The target is a surface-adhesin E family protein from the Burkholderia cepacia complex, possibly a single domain of it: MSLLSMACLAEGQELFQLSNSGQQQRYLDVDSVKRLEDEQVDFAIRQISSRGYRPATASERVAISATEYVVDCRRNRWKSVKIRYITDEGKDVGHADVPAPDRTWNDIAPGGELETVRNKLCATG

The starting binder is a 126-residue nanobody: QVQLQESGGGLVQAGGSLRLSCAASERTSGFSGVGWFRQGPGKEREFAAAISVIDSSTYYADSVKGRFTISRDNDKNTVYLQMNSLKPDDTAVYYCAANSWFSHPLYDDPDLYDYWGQGTQVTVSS

Numbering runs sequentially along each chain, not by an antibody scheme. The site spans target strands, loops and helical turns. In the binder's CDR3 loop, W101 and F102 meet a largely hydrophobic patch around target I45, Y69, W78 and L114, while L106, D108 and L112 reach polar loops carrying target Q24, S49 and R51. CDR2 meets target I83 and Y85, and CDR1 and the framework lie by target D102.

Nothing here is measured in a lab: every structure and outcome is a computed prediction. Each trial mutates the best design so far, called the reference.

## Trial 1: Neighbors in CDR2

What does I54L+D55P do? It ranks worse than the start. In the reference, binder I54 rests against target I83, and binder D55 hydrogen-bonds to target Y85. Proline cannot supply that bond and restricts the backbone, which may explain the loss, but the mutant cannot be placed reliably enough to check.

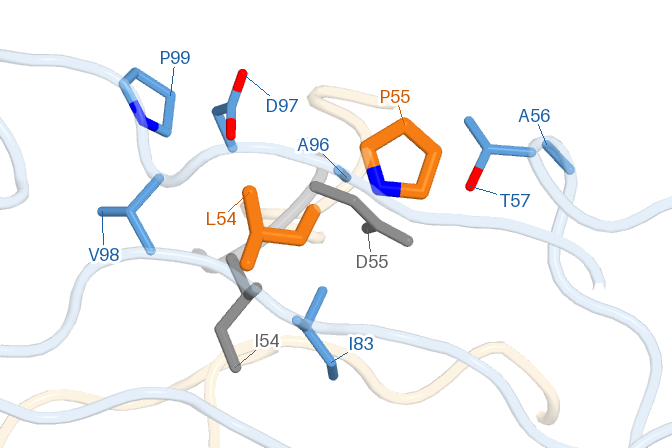
I54L+D55P near target T57, I83 and V98, with old side chains gray, new ones orange and target residues blue. The close-ups each come from a single predicted structure, whose polar contacts are dashed; the text counts only contacts that most of the models share.

## Trial 2: Two aspartates and a leucine

How does D55N+L106W+D108E fare? It scores far below the reference, with no dependable bound structure. The original residues all touch the target: a hydrogen bond to Y85, packing against S49 and R51, and a salt bridge to R51, respectively. Altered charge, bulk or reach could each be responsible.

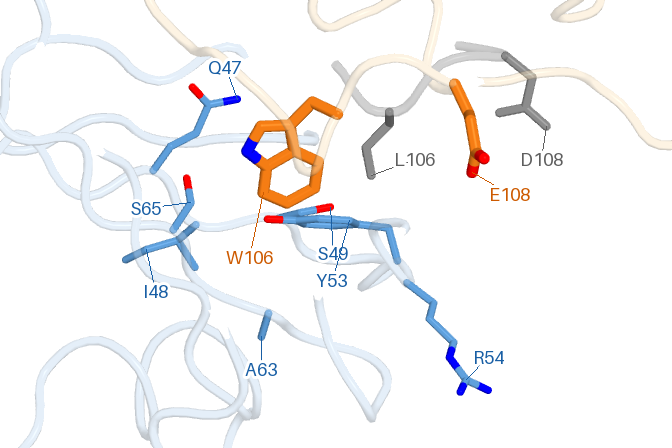
L106W+D108E beside target Q47, S49 and Y53.

## Trial 3: Flexibility and reach

Does P105G+D109E, within CDR3, change the ranking? It ranks better and becomes the reference. Binder P105 has no steady contact, whereas glycine grazes target Q24 and Y53. The longer E109 settles against target Q23, which aspartate only brushes, and binder H104 gains a hydrogen bond to target T67. A freer backbone, a longer reach or both may help the loop fit.

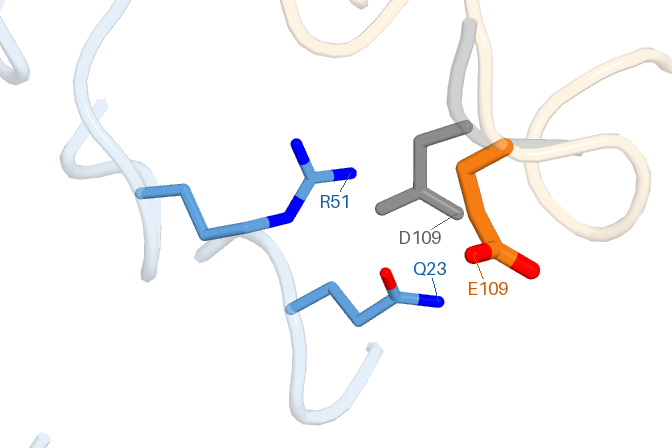
D109E with target Q23 and R51.

## Trial 4: Moving a charge

What follows from S57D+D108G, which adds an acid to CDR2 and takes one from CDR3? A large predicted loss. Binder S57 lies against target P55 and hydrogen-bonds to the backbone of target A56, where a carboxylate may fit poorly. Glycine also cannot keep D108's salt bridge to target R51. The mutant's placement is uncertain, leaving both explanations open.

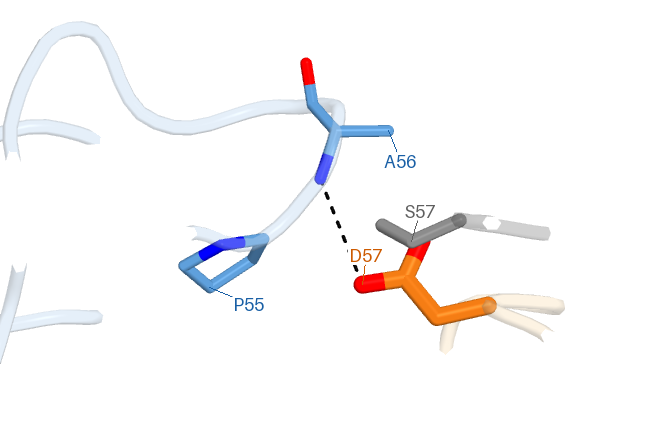
S57D next to target P55 and A56.

## Trial 5: Rings in CDR3

Where does W101H+D111F land? Far below the reference, and without a trustworthy model of the complex. Beforehand, binder W101 leans on target W78, while binder D111 hardly reaches target Q23. A more polar ring may suit the hydrophobic patch poorly, or the new phenylalanine may disturb the loop.

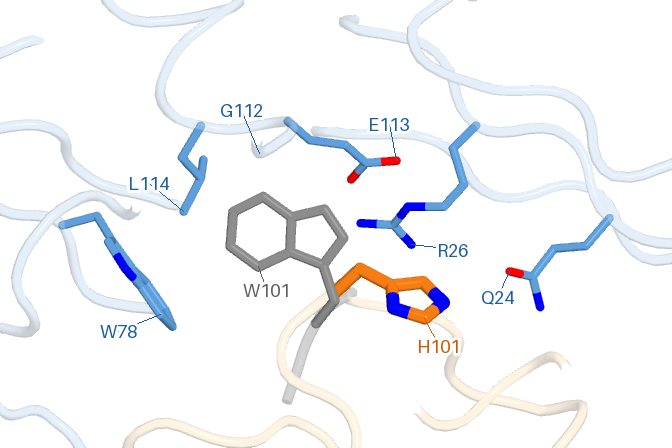
W101H among target W78, E113 and L114.

## Trial 6: All three loops

How does T28N+I54F+D108W compare? It ranks far worse, and its contacts cannot be read reliably. Binder T28 only skims target N106, so the other mutations seem likelier causes. Phenylalanine may crowd target I83, where isoleucine fits, and tryptophan cannot form a salt bridge with target R51.

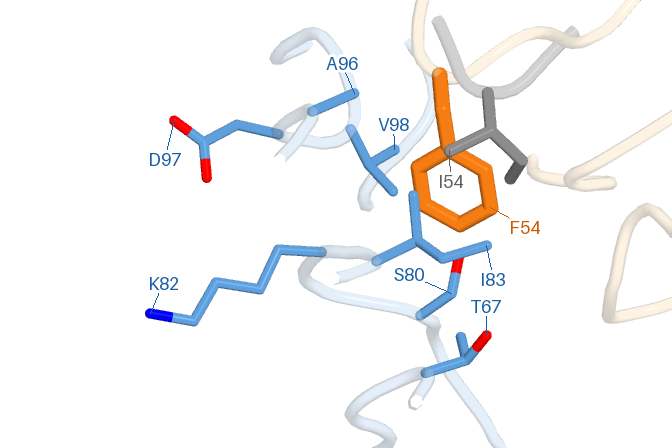
I54F near target K82, I83 and V98.

## Trial 7: Nonpolar replacements

What about G30I+I54L+F102M, again one mutation per CDR? It ranks about level and is not kept. Binder I30 rests on target N106, which glycine only grazes, and L54 still meets target I83. Binder M102 retains target R26, E113 and L114, trades target Y69 for I45, and bonds to R26 through its own backbone. Since I54L is tolerated here, suspicion for trial 1 shifts toward D55P.

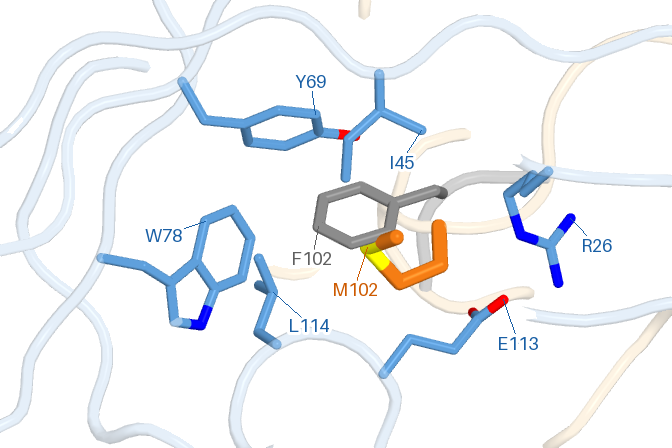
F102M with target R26, I45, E113 and L114.

## Trial 8: The middle of CDR3

What comes of W101P+S103N+L106Y? A predicted gain, and all three mutations carry forward.

Binder Y106 keeps leucine's contacts, adds target Y53, and hydrogen-bonds to the backbone of target S49, R51 and G52. A ring with a polar tip plausibly suits this loop. Binder P101 still touches target W78, and its backbone bonds to target Y69, so tryptophan is not essential. Position 103 exchanges a hydrogen bond to target Q24 for packing against target R26.

Meanwhile, binder F102 leaves R26 and gains the hydrophobic target residues L18, F43 and V117, while binder H104 loses its bond to target T67. No single mutation can take the credit.

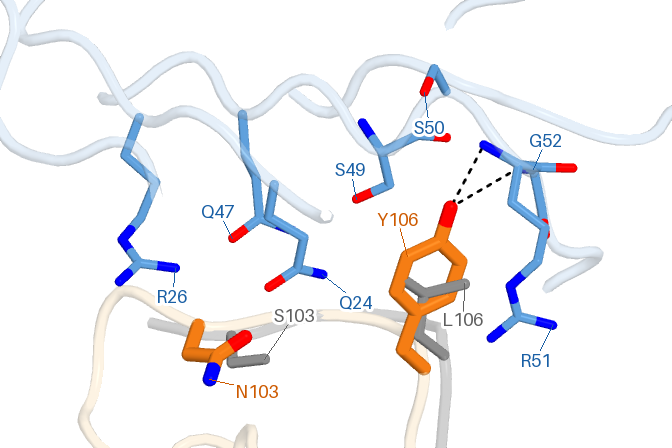
L106Y+S103N with target Q24, R26, S49, R51 and G52.

## Trial 9: Late in CDR3

How does L112E do on its own? It scores above the reference and replaces it. Leucine simply lies against target Q24. Glutamate preserves that packing and adds hydrogen bonds to Q24 and the backbone of target Q23, apparently satisfying polar groups that leucine cannot. Elsewhere, binder N103 gains bonds to target Q24 and R26, and binder I54 reaches target K82.

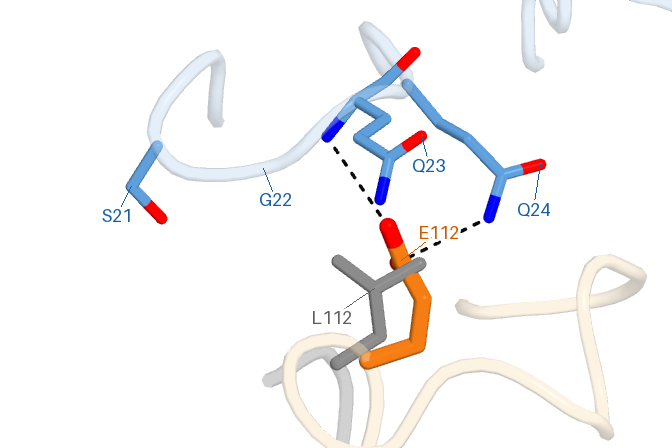
L112E beside target G22, Q23 and Q24.

## Trial 10: Early in CDR3

Does N99L+S100G+F102L move the design? Its rank is about the same, so the reference stays. Binder position 99 has no steady contact either way, and G100 gives up only faint ones. Binder L102 covers less of the hydrophobic patch. Binder N103 gains a hydrogen bond to target Q47, while H104 and E112 lose bonds to target Q24 and Q23, respectively.

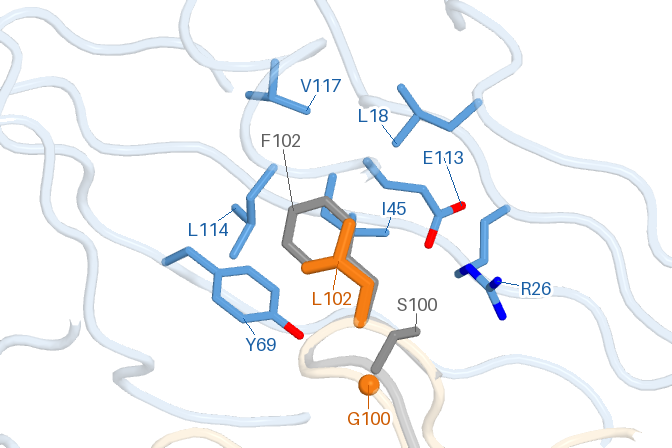
F102L+S100G near target R26, I45, Y69 and L114.

## Trial 11: Arginine at 102

What happens with F102R alone? It brings a large predicted loss. Phenylalanine nestles among target L18, F43, I45, Y69, E113, L114 and V117, whereas arginine touches only target R26. Binder I54 and N103 lose contacts too. A positive charge probably cannot settle in this mostly nonpolar pocket, especially beside another arginine.

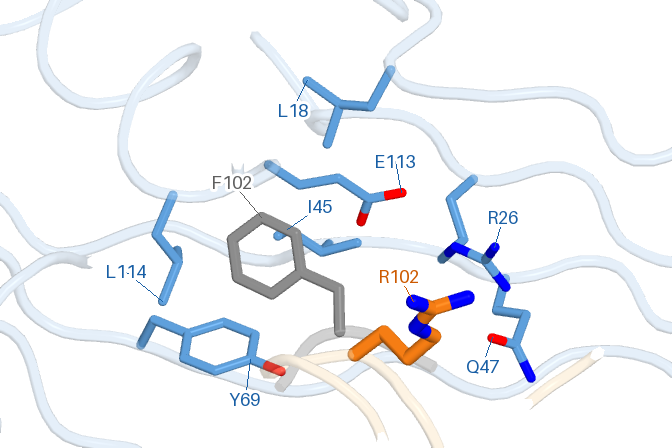
F102R with target L18, R26, I45 and L114.

## Trial 12: A longer acid

Does D111E in CDR3 make a difference? The ranking is essentially unchanged, and the mutation is not kept. Neither side chain has steady contact with the target, and the charge is the same, so the interface likely feels little.

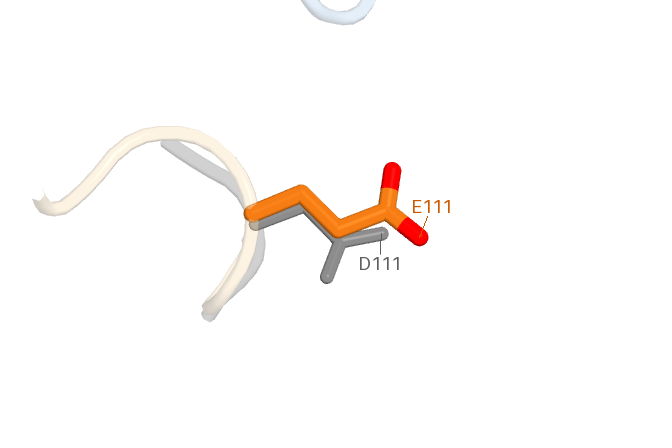
D111E, with no target residue close enough to draw.

## Trial 13: Leucine at 102

How does F102L fare by itself? It scores level with the reference, which keeps F102. Leucine holds on to target I45, Y69, E113 and L114 but misses L18, F43 and V117. Those extra contacts appear dispensable, provided a nonpolar side chain fills the rest of the pocket.

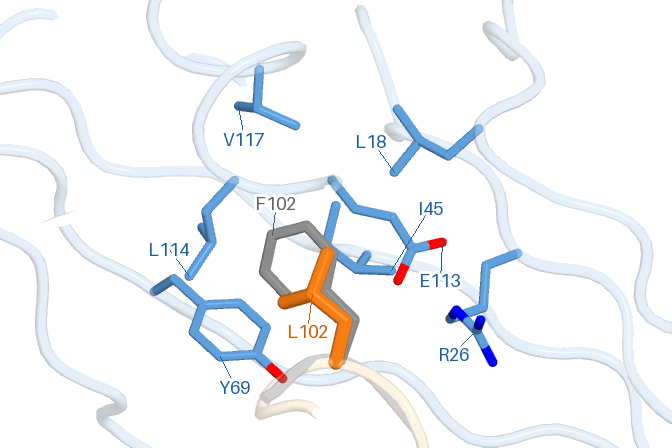
F102L among target I45, Y69, L114 and V117.

## Trial 14: A valine in CDR1

What is the effect of V34L? There is no clear change, and the reference stands. Neither valine nor leucine steadily touches the target, and the nanobody seems to accommodate the extra carbon.

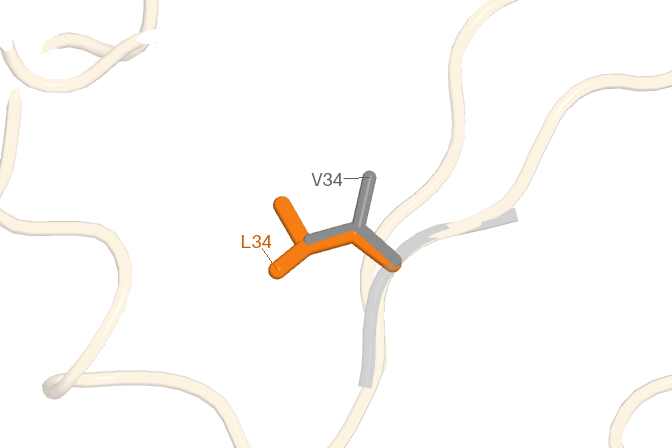
V34L, with no target residue near enough to show.

## Trial 15: Two leucines together

And when these are combined as V34L+F102L? The pair ranks about the same as the reference and is not carried forward. Binder L34 stays out of the interface, and L102 repeats its contacts from trial 13. Binder I54, H104 and E112 shed some contacts without evident cost.

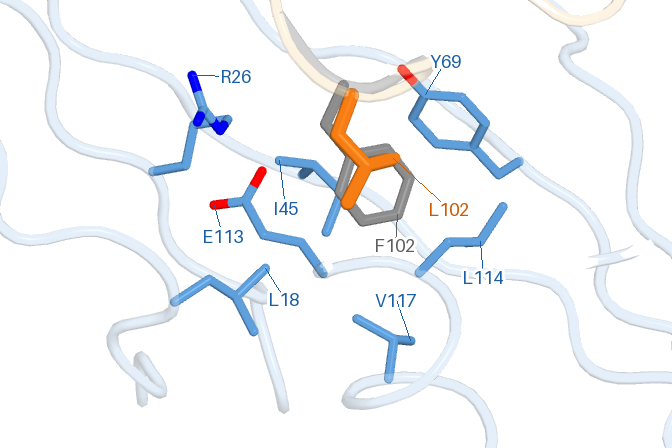
F102L with target I45, Y69, E113 and L114.

## Trial 16: Histidine at 102

Where does F102H rank? Below the reference. Histidine lies against target R26 and E113 and hydrogen-bonds to the latter, but gives up phenylalanine's hydrophobic partners. The new bond apparently does not compensate. Set beside leucine, this suggests that nonpolar character matters more here than a ring.

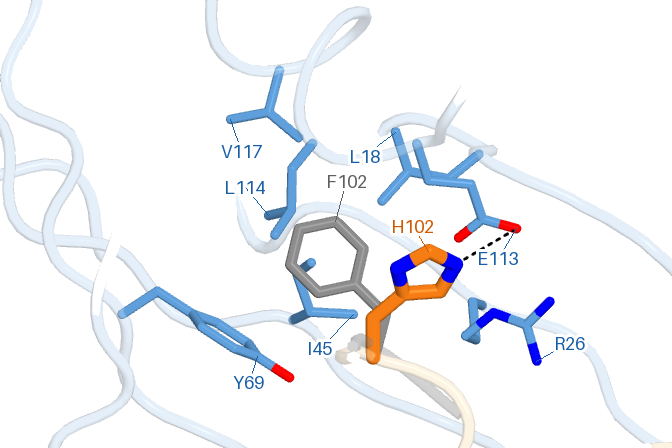
F102H near target R26, E113 and L114.

## Trial 17: Larger side chains

What does S57I+F102Y+D108Y yield? It ranks far worse, with no reliable bound arrangement. Isoleucine lacks the hydroxyl of binder S57, which bonds to the backbone of target A56, and Y102 brings a hydroxyl to the nonpolar pocket. Binder D108 only brushes target R51 in this reference, so a broken salt bridge is not the explanation. Any of the three mutations could contribute.

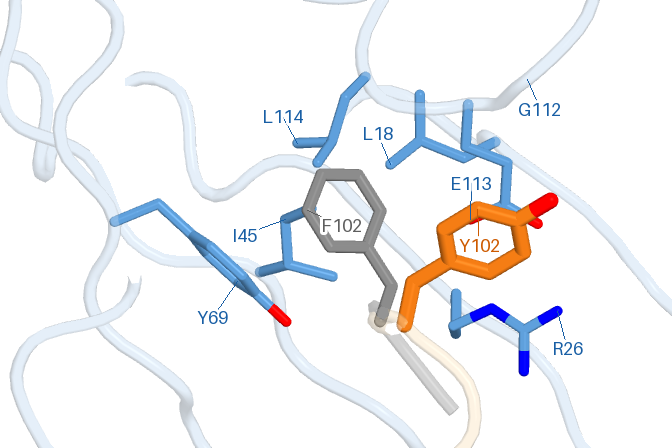
F102Y among target L18, I45, Y69 and L114.

## What the target wants

The best design is the reference from trial 9, carrying W101P+S103N+P105G+L106Y+D109E+L112E. It ranks far better than the start, and its interface is confidently predicted.

Its sequence is: QVQLQESGGGLVQAGGSLRLSCAASERTSGFSGVGWFRQGPGKEREFAAAISVIDSSTYYADSVKGRFTISRDNDKNTVYLQMNSLKPDDTAVYYCAANSPFNHGYYDEPDEYDYWGQGTQVTVSS

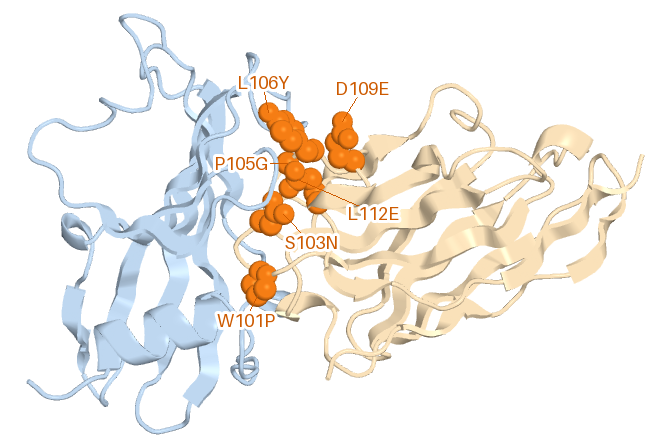
The whole final complex, with the target pale blue, the binder pale orange and the mutated side chains as orange spheres.

The predictions favor a hydrophobic anchor surrounded by hydrogen bonds. Binder position 102 is that anchor, in the pocket around target I45, Y69 and L114. Phenylalanine and leucine serve about equally, and methionine is tolerated alongside other mutations in an earlier reference.

Around it, the clearest preference is glutamate at binder 112, bonding to target Q23 and Q24. Tyrosine at 106, against the target loop from S49 to Y53, is favored together with binder P101 and N103, as is the pair G105 and E109. Unchanged binder residues complete the modelled interface: H104 bonds to target Q24, Q47 and Y69, I54 rests on target I83, D55 bonds to target T57 and Y85, S57 bonds to target A56, and R72 pairs with target D102.

The predictions disfavor arginine or histidine at binder 102. Every trial that replaces binder D55, S57 or D108 also ranks worse, so keeping these small polar residues is prudent, although none is tested alone.